# Refining a minibinder against a YCII-related protein

A tryptophan on one of the target's helices is the landmark of this binding site, offering a broad ring for nonpolar side chains to rest against. The target is a YCII-related domain-containing protein from Actinomycetes, and the binder is a helical miniprotein of 63 residues.

Target sequence: MKYLILIQSNPQSLAVWETLTEQQRTDFGLGHLRLTEEMRETGVLVASEGLGDPALATQVSVRDGETITSDGPFAEVKEHLAGFYLIDVADLGEAVAWAAKTPDAAYTRVEVRPVLDMSGWEF

Starting binder: MSRAERLARRLLHAIQIAYMGFSGSNKISKSMLKRYYDAVLSEDELSFEEFVELARERFIVTN

In silico complex, binder last:
């Protein structure tokens, strides 16, 4: 069963980062390396990525057949997806156990969301 | 690609996930890159200069 571990960026996470020493930031990044390597060695890692700065985002909508774009994040949105792990595990309990190993979970929080299994459906 | 280059790319990938989650930025200093490099790699496997050049593929590297 596939689960996403979603890492969000928000004003609280940015404030926490500003309080970290260089050594704490080093340990944080190495924690992600160890986790990724563990997931790969165990065979549960499907994919993982960090997303670009929200300032690099483009908002897209269509009105009367016209594509409309706007640069940067929506001004009132405070929470941005910053990265993810997609894992294939037996159940939610295993997914939570992996999510608890993220460095982010120790300082703020991460979200575990099941990926809906559509493999039995015919379209 | 060499084993050392593959490890360096995995390290940089992990750092990118970490930095976007908290700093919200793809900016990283050379001093921070040196800390990561010293923890994972050695000069006879991949030079620090080569590691910094790999980092420029995904980061804005600052002093």
């Amino acid at each position: 069963m596939k689960y996403l571990i979603l890492i969000q960026s928000n004003p609280q996470s940015l404030a926490v980062w500003e309080t970290l020493t260089e050594q704490q930031r080093t340990d944080f990044g190495l924690g992600h390396l160890r986790l990724t390597e563990e997931m790969r060695e165990t065979g549960v890692l499907v994919a993982s990525e960090g997303l670009g700065d929200p300032a690099l985002a483009t908002q897209v909508s269509v009105r009367d057949g016209e594509t409309i774009t706007s640069d940067g994040p929506f001004a009132e949105v405070k929470e941005h997806l910053a990265g993810f792990y997609l894992i294939d595990v037996a159940d939610l309990g295993e997914a939570v156990a992996w999510a608890a190993k993220t460095p982010d979970a120790a300082y703020t929080r991460v979200e575990v969301r099941p990926v809906l299994d559509m493999s039995g459906w015919e379209f | 690609m060499s084993r050392a280059e593959r490890l360096a790319r995995r390290l940089l990938h992990a750092i990118q996930i970490a930095y976007m989650g908290f700093s919200g930025s793809n900016k990283i200093s050379k001093s921070m890159l040196k800390r990561y490099y010293d923890a994972v790699l050695s000069e006879d496997e991949l030079s620090f200069e080569e590691f910094v050049e790999l980092a420029r593929e995904r980061f804005i590297v600052t002093n």

All structures and binding effects here are computed, not measured. Each design is compared with the current lead, initially the starting binder. Mutations are always in the binder, and the partners they touch belong to the target.

## 1. H13T and M20L

On the binder's first helix, His13 hydrogen-bonds to the target's Ser48 backbone, while Met20 lies against Leu51, Gly52, Asp53 and Ala82. The variant shows essentially unchanged predicted binding and is not adopted. Thr13 loses the hydrogen bond, but Leu20 keeps methionine's partners and adds a backbone bond to Ser9, perhaps compensating.

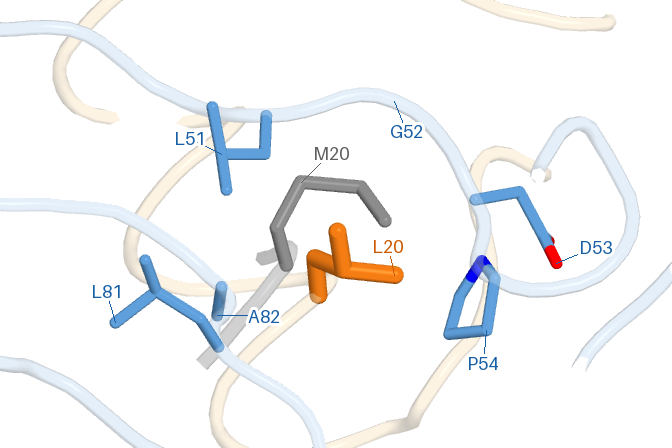
M20L near target Leu51, Asp53 and Ala82, with the old side chain gray, the new one orange and target residues blue. Here and below, any dashes link polar atoms that lie close in one sampled model; some don't hold up in repeat predictions, and the text doesn't count them.

## 2. I17V and A39R

Binder Ile17 rests on the strand residues Ser48, Glu49 and Tyr85, and Ala39 touches Leu30. This variant is one to drop, as it is predicted to bind worse. Arg39 gains a salt bridge to Asp27, but the shorter Val17 retains only Glu49, so lost packing may outweigh the new charge pair.

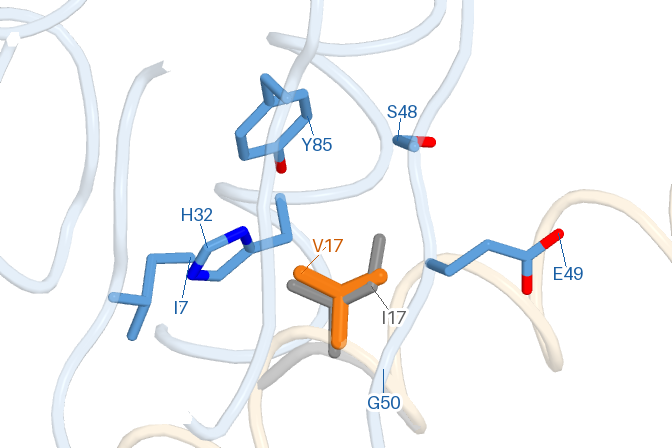
I17V beside target Ser48, Glu49 and Tyr85.

## 3. A14W and G24S

Binder Ala14 sits against His32 and Leu33, while Gly24, in a loop, only grazes the target. Together, the mutations compromise predicted affinity. Trp14 reaches Thr36, Ser48 and Tyr85, but binder His13 and Ile17 lose strand contacts, suggesting that the bulky ring displaces its neighbors.

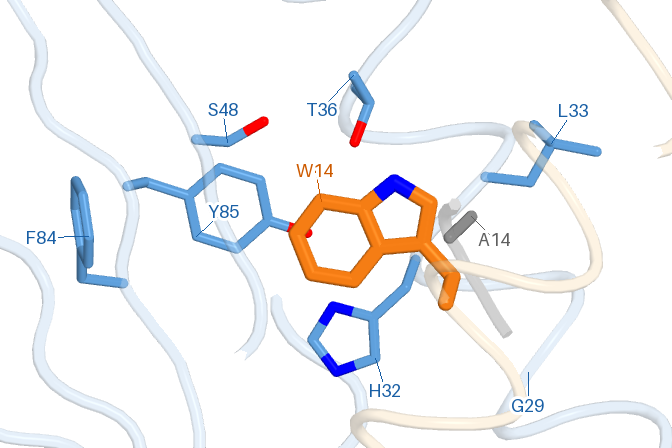
A14W among target His32, Leu33, Thr36 and Tyr85.

## 4. Y19L and Y36M

Binder Tyr19 touches the landmark tryptophan, Trp17. Tyr36, on the binder's second helix, covers Thr26, Gly29 and Leu30 and hydrogen-bonds to the Arg25 backbone. Computed affinity turns out lower. Leu19 still meets Trp17, whereas Met36 keeps only Thr26, making the loss of Tyr36 the likelier cause.

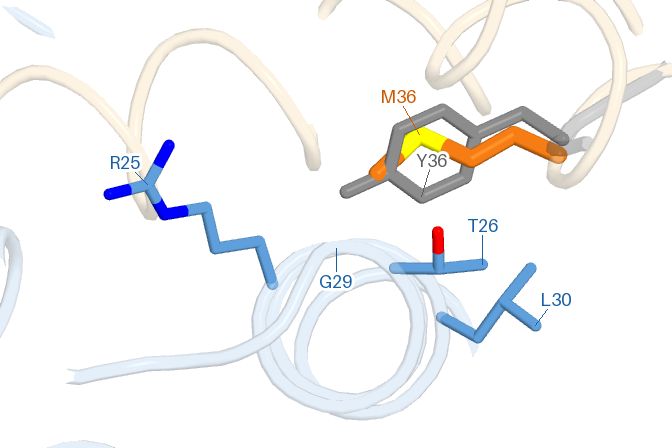
Y36M beside target Arg25, Thr26, Gly29 and Leu30.

## 5. A14V and Y36H

Binder Ala14 and Tyr36 both face the target's helical stretch from Arg25 to Leu33. The variant shows greatly reduced predicted binding. No reliable pose emerges, so crowding by the branched valine and the shorter reach of histidine remain conjectures.

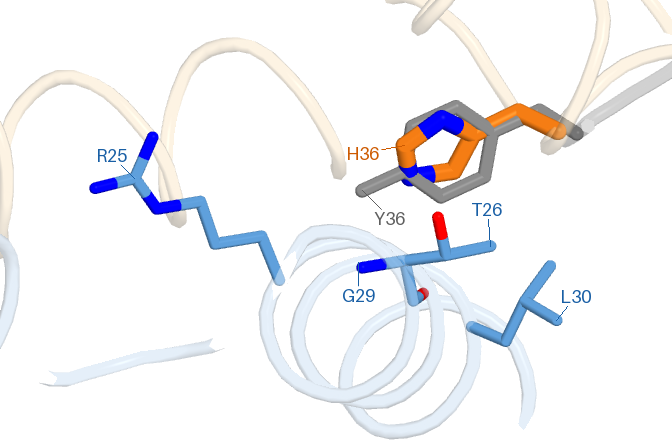
Y36H with target Arg25, Thr26, Gly29 and Leu30.

## 6. S23F and M32L

Binder Ser23 touches Trp17, and Met32 stretches along Glu22, Arg25 and Thr26. The pair is dropped, since modelled binding is worse. Phe23 finds no new partner and Leu32 loses Glu22, so either unhelpful bulk or reduced reach could be responsible.

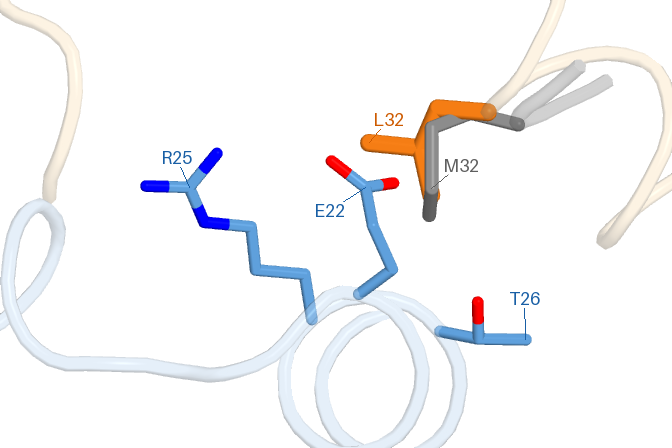
M32L beside target Glu22, Arg25 and Thr26.

## 7. H13Q and Q16S

Binder His13 bonds to the Ser48 backbone and touches Glu49, while Gln16 skims Gly50. These mutations improve predicted affinity, and the design becomes the current lead. Gln13 preserves the hydrogen bond, and Ser16 stays marginal. Binder Ile17, Arg35 and Val40 gain contacts with His32, Thr26 and Leu33, respectively, which suggests a better overall seating.

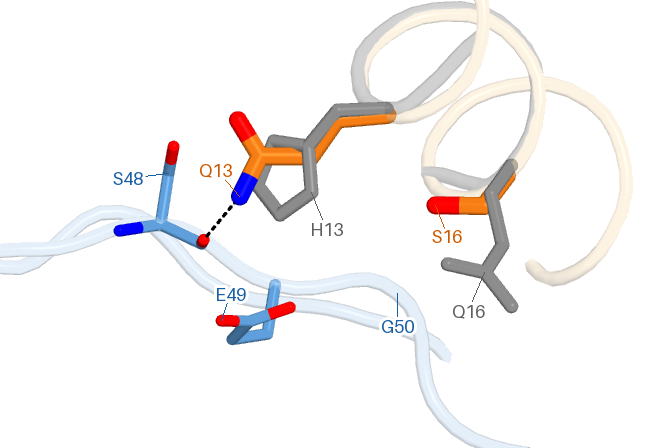
H13Q and Q16S along target Ser48, Glu49 and Gly50.

## 8. Y19E and M20A

Binder Tyr19 leans on Trp17, and Met20 on Leu51, Gly52 and Ala82. Predicted affinity turns out about the same, so the current lead stays. Glu19 still touches Trp17, and Ala20 meets Gly50 and Ala82. Neither position appears to require a large hydrophobic group.

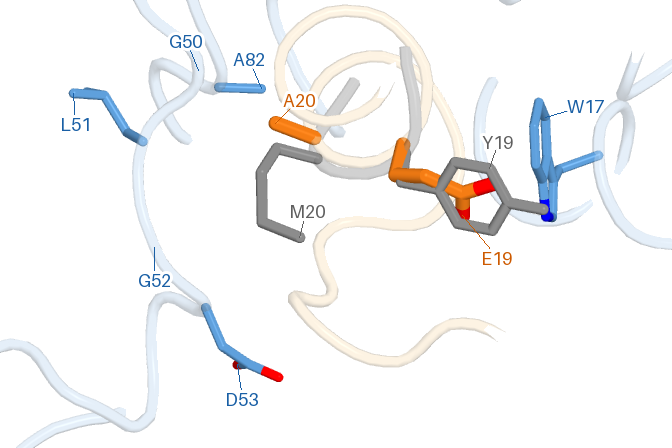
Y19E and M20A near target Trp17, Gly50 and Ala82.

## 9. R10K and L11M

Binder Arg10 forms a salt bridge with Glu37 beside the target's Arg40, and Leu11 contacts Leu33. The variant shows sharply reduced computed binding. Met11 keeps Leu33, but Lys10 loses the bridge while staying near Arg40. A positive charge left unpaired beside another is a plausible cause.

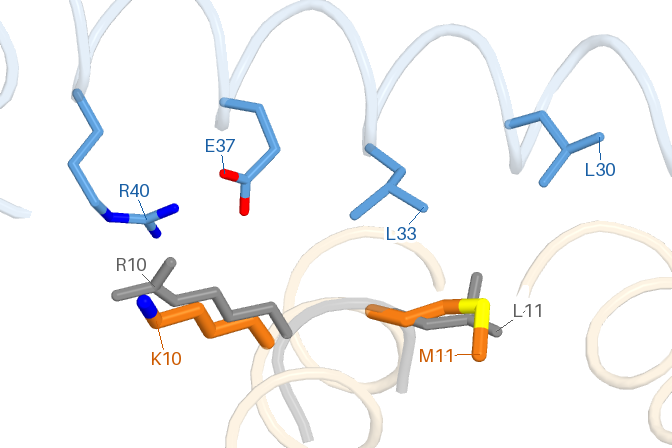
R10K and L11M near target Leu33, Glu37 and Arg40.

## 10. A14Q and A18Q

Binder Ala14 and Ala18 nestle against the surface formed by Phe28, His32 and Leu33. This design is discarded, with far worse predicted binding. It cannot be placed confidently on the target, though long polar side chains plausibly fit poorly where helices approach closely.

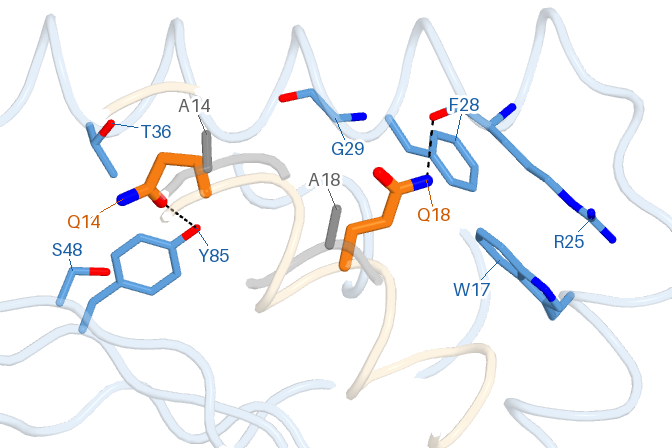
A14Q and A18Q with target Phe28, Gly29 and Thr36.

## 11. S23G and S31K

Binder Ser23 contacts Trp17, and Ser31 hardly reaches Glu22. Introducing both mutations improves expected affinity, making this the current lead. Lys31 forms a salt bridge with Glu22, Gly23 eases off Trp17, and binder Gly21 gains a backbone hydrogen bond to Ser9. Charge pairing, backbone freedom or both may contribute.

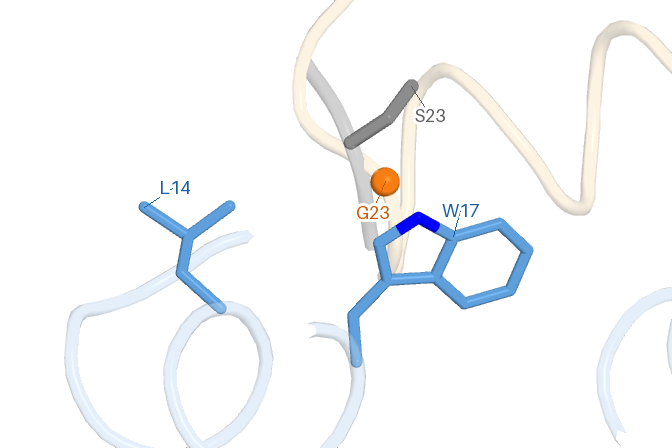
S23G beside target Leu14 and Trp17.

## 12. R10Y and Q13Y

Binder Arg10 pairs with Glu37, while Gln13 hydrogen-bonds to Ser48 and Glu49. Modelled affinity comes out roughly unchanged, and neither mutation is kept. Tyr10 gives up the salt bridge but also removes the like charge near Arg40. Tyr13 bonds to the backbone from Ser48 to Gly50, so gains and losses may cancel.

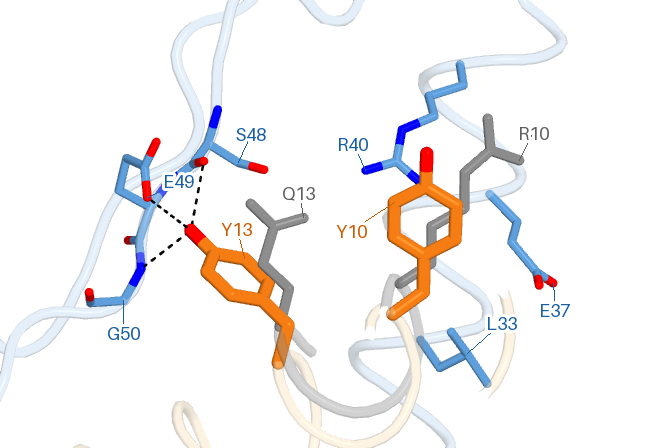
R10Y and Q13Y near target Glu37, Arg40, Ser48 and Glu49.

## 13. F22M and S42N

Binder Phe22 occupies a pocket lined by Ser13, Val16, Trp17, Phe28, Asp104, Tyr107 and Thr108. Ser42, in a binder loop, has no lasting partner. The variant shows improved predicted binding and becomes the current lead. Met22 keeps the pocket contacts except Tyr107, while Asn42 remains unengaged. Flexible methionine may fit more comfortably, but the contacts alone do not explain the gain.

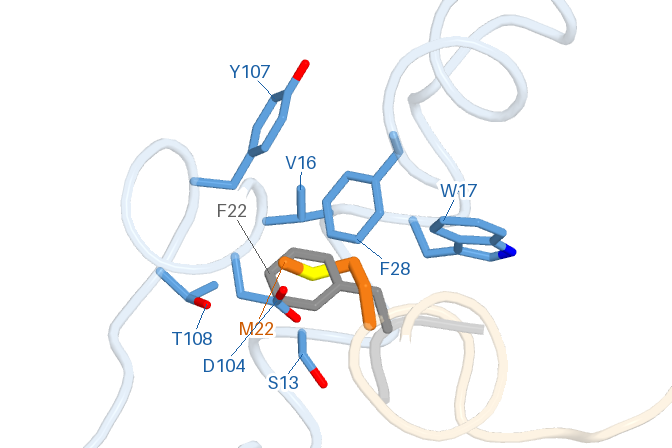
F22M among target Val16, Trp17, Phe28 and Tyr107.

## 14. S16L and M22V

Binder Ser16 brushes Gly50, and Met22 extends into the Trp17 pocket. This is a variant to drop, predicted to bind far worse. Leu16 settles on Gly50, but Val22 falls short of Asp104 and Thr108, and binder Ile17 loses Tyr85. An underfilled pocket probably contributes.

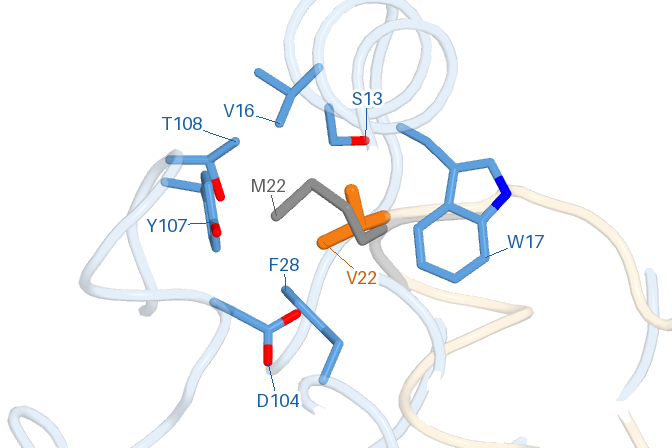
M22V among target Trp17, Phe28, Asp104 and Thr108.

## 15. G24A and Y36F

Binder Gly24 lightly touches Ser9 and Leu14, while Tyr36 bonds to the Arg25 backbone. With these mutations, computed affinity is compromised. Ala24 rests on Leu14, and Phe36 keeps the ring contacts without the hydrogen bond. The hydroxyl likely matters, although replacing a loop glycine could also carry a cost.

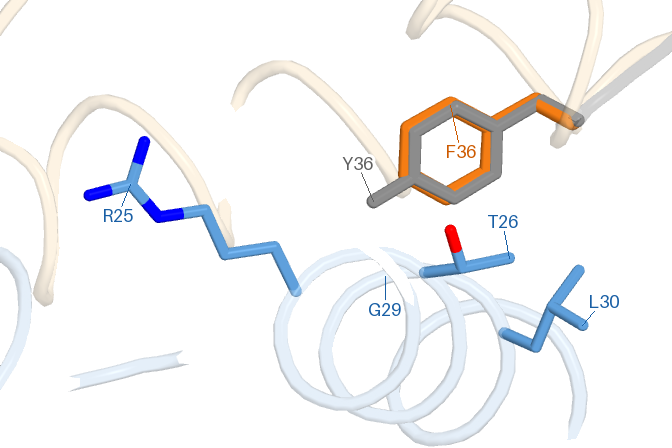
Y36F beside target Arg25, Thr26, Gly29 and Leu30.

## 16. A18S and M20T

Binder Ala18 meets Phe28, and Met20 now contacts Asp53 and Ala82. Predicted affinity turns out lower. Ser18 adds Trp17, while Thr20 trades methionine's partners for Leu51 and Gly52, bonding to the Leu51 backbone. Placing serine's polar hydroxyl against aromatic rings may cost more than these contacts return.

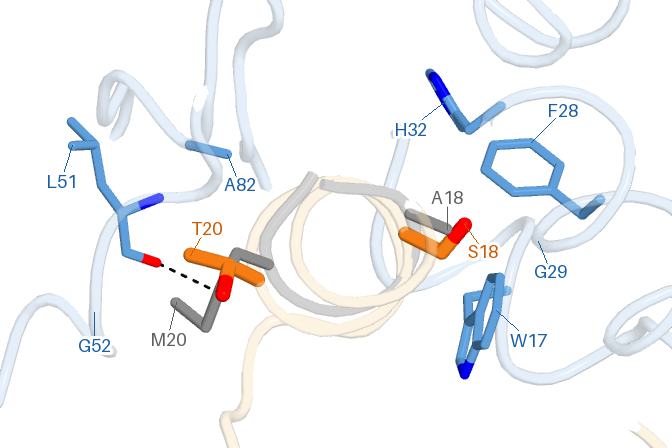
A18S and M20T near target Trp17, Phe28 and Leu51.

## 17. A18G and M22F

Binder Ala18 touches Phe28, which also lines the pocket holding Met22. The variant shows reduced modelled binding. Gly18 makes only faint contact, and Phe22 exchanges Thr108 for Tyr107. The result fits a preference for methionine, though glycine also removes packing and tends to destabilize helices.

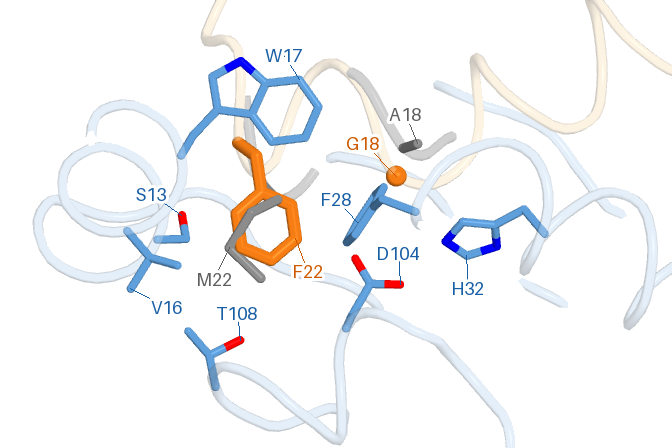
A18G and M22F among target Trp17, Phe28, His32 and Asp104.

## 18. M22W and A39L

Binder Met22 fills the Trp17 pocket, and Ala39 sits on Leu30. The pair is dropped, with binding expected to be far worse. Trp22 adds Tyr107 and a hydrogen bond to Asp104, while Leu39 only grazes Thr26 and Leu30. Either side chain may be too large, despite the added pocket contacts.

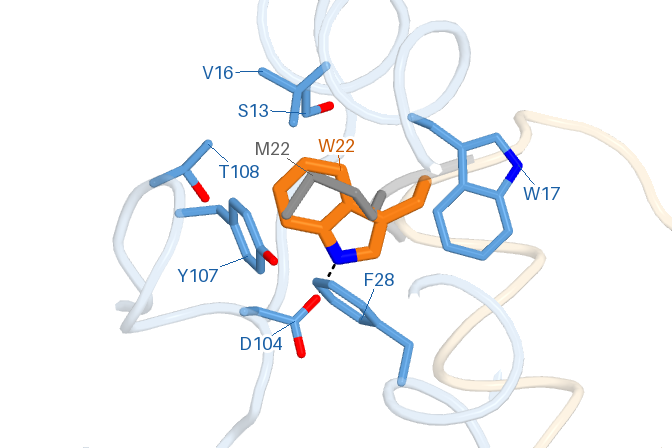
M22W among target Trp17, Phe28, Asp104 and Tyr107.

## What this target wants from a binder

Design 13 is the best overall, with far better predicted binding than the start. It carries H13Q, Q16S, F22M, S23G, S31K and S42N, and its interface is modelled with confidence.

Final binder: MSRAERLARRLLQAISIAYMGMGGSNKISKKMLKRYYDAVLNEDELSFEEFVELARERFIVTN

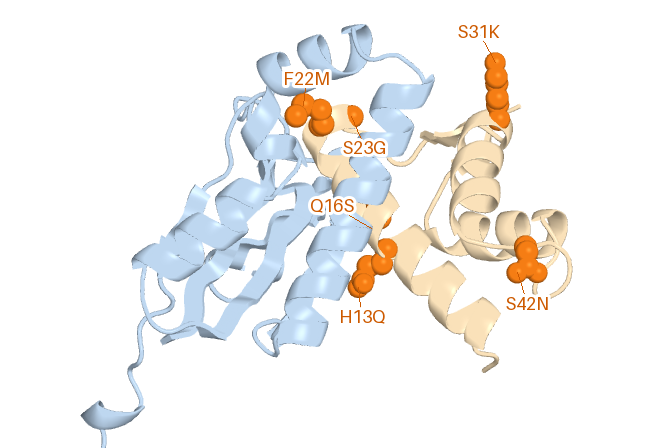
The final complex, with the target pale blue, the binder pale orange and side chains that differ from the start as orange spheres.

Because mutations come in pairs, individual preferences are inferences. On the binder's first helix, the predictions favor methionine at 22 for the Trp17 pocket, alanines at 14 and 18 for close helix packing, and isoleucine at 17 against the strands. They also favor a side chain at 13 that hydrogen-bonds to the target's Ser48 backbone, and possibly glycine at 23. Positions 19 and 20 appear more tolerant.

On the second helix, the predictions favor tyrosine at 36, with both ring and hydroxyl, and positive charges at 31 and 35 facing the target's Glu22, with Met32 alongside. They argue against enlarging binder positions 14, 18 or 39, putting a short or very bulky residue at 22, and leaving an unpaired positive charge at 10 beside the target's Arg40.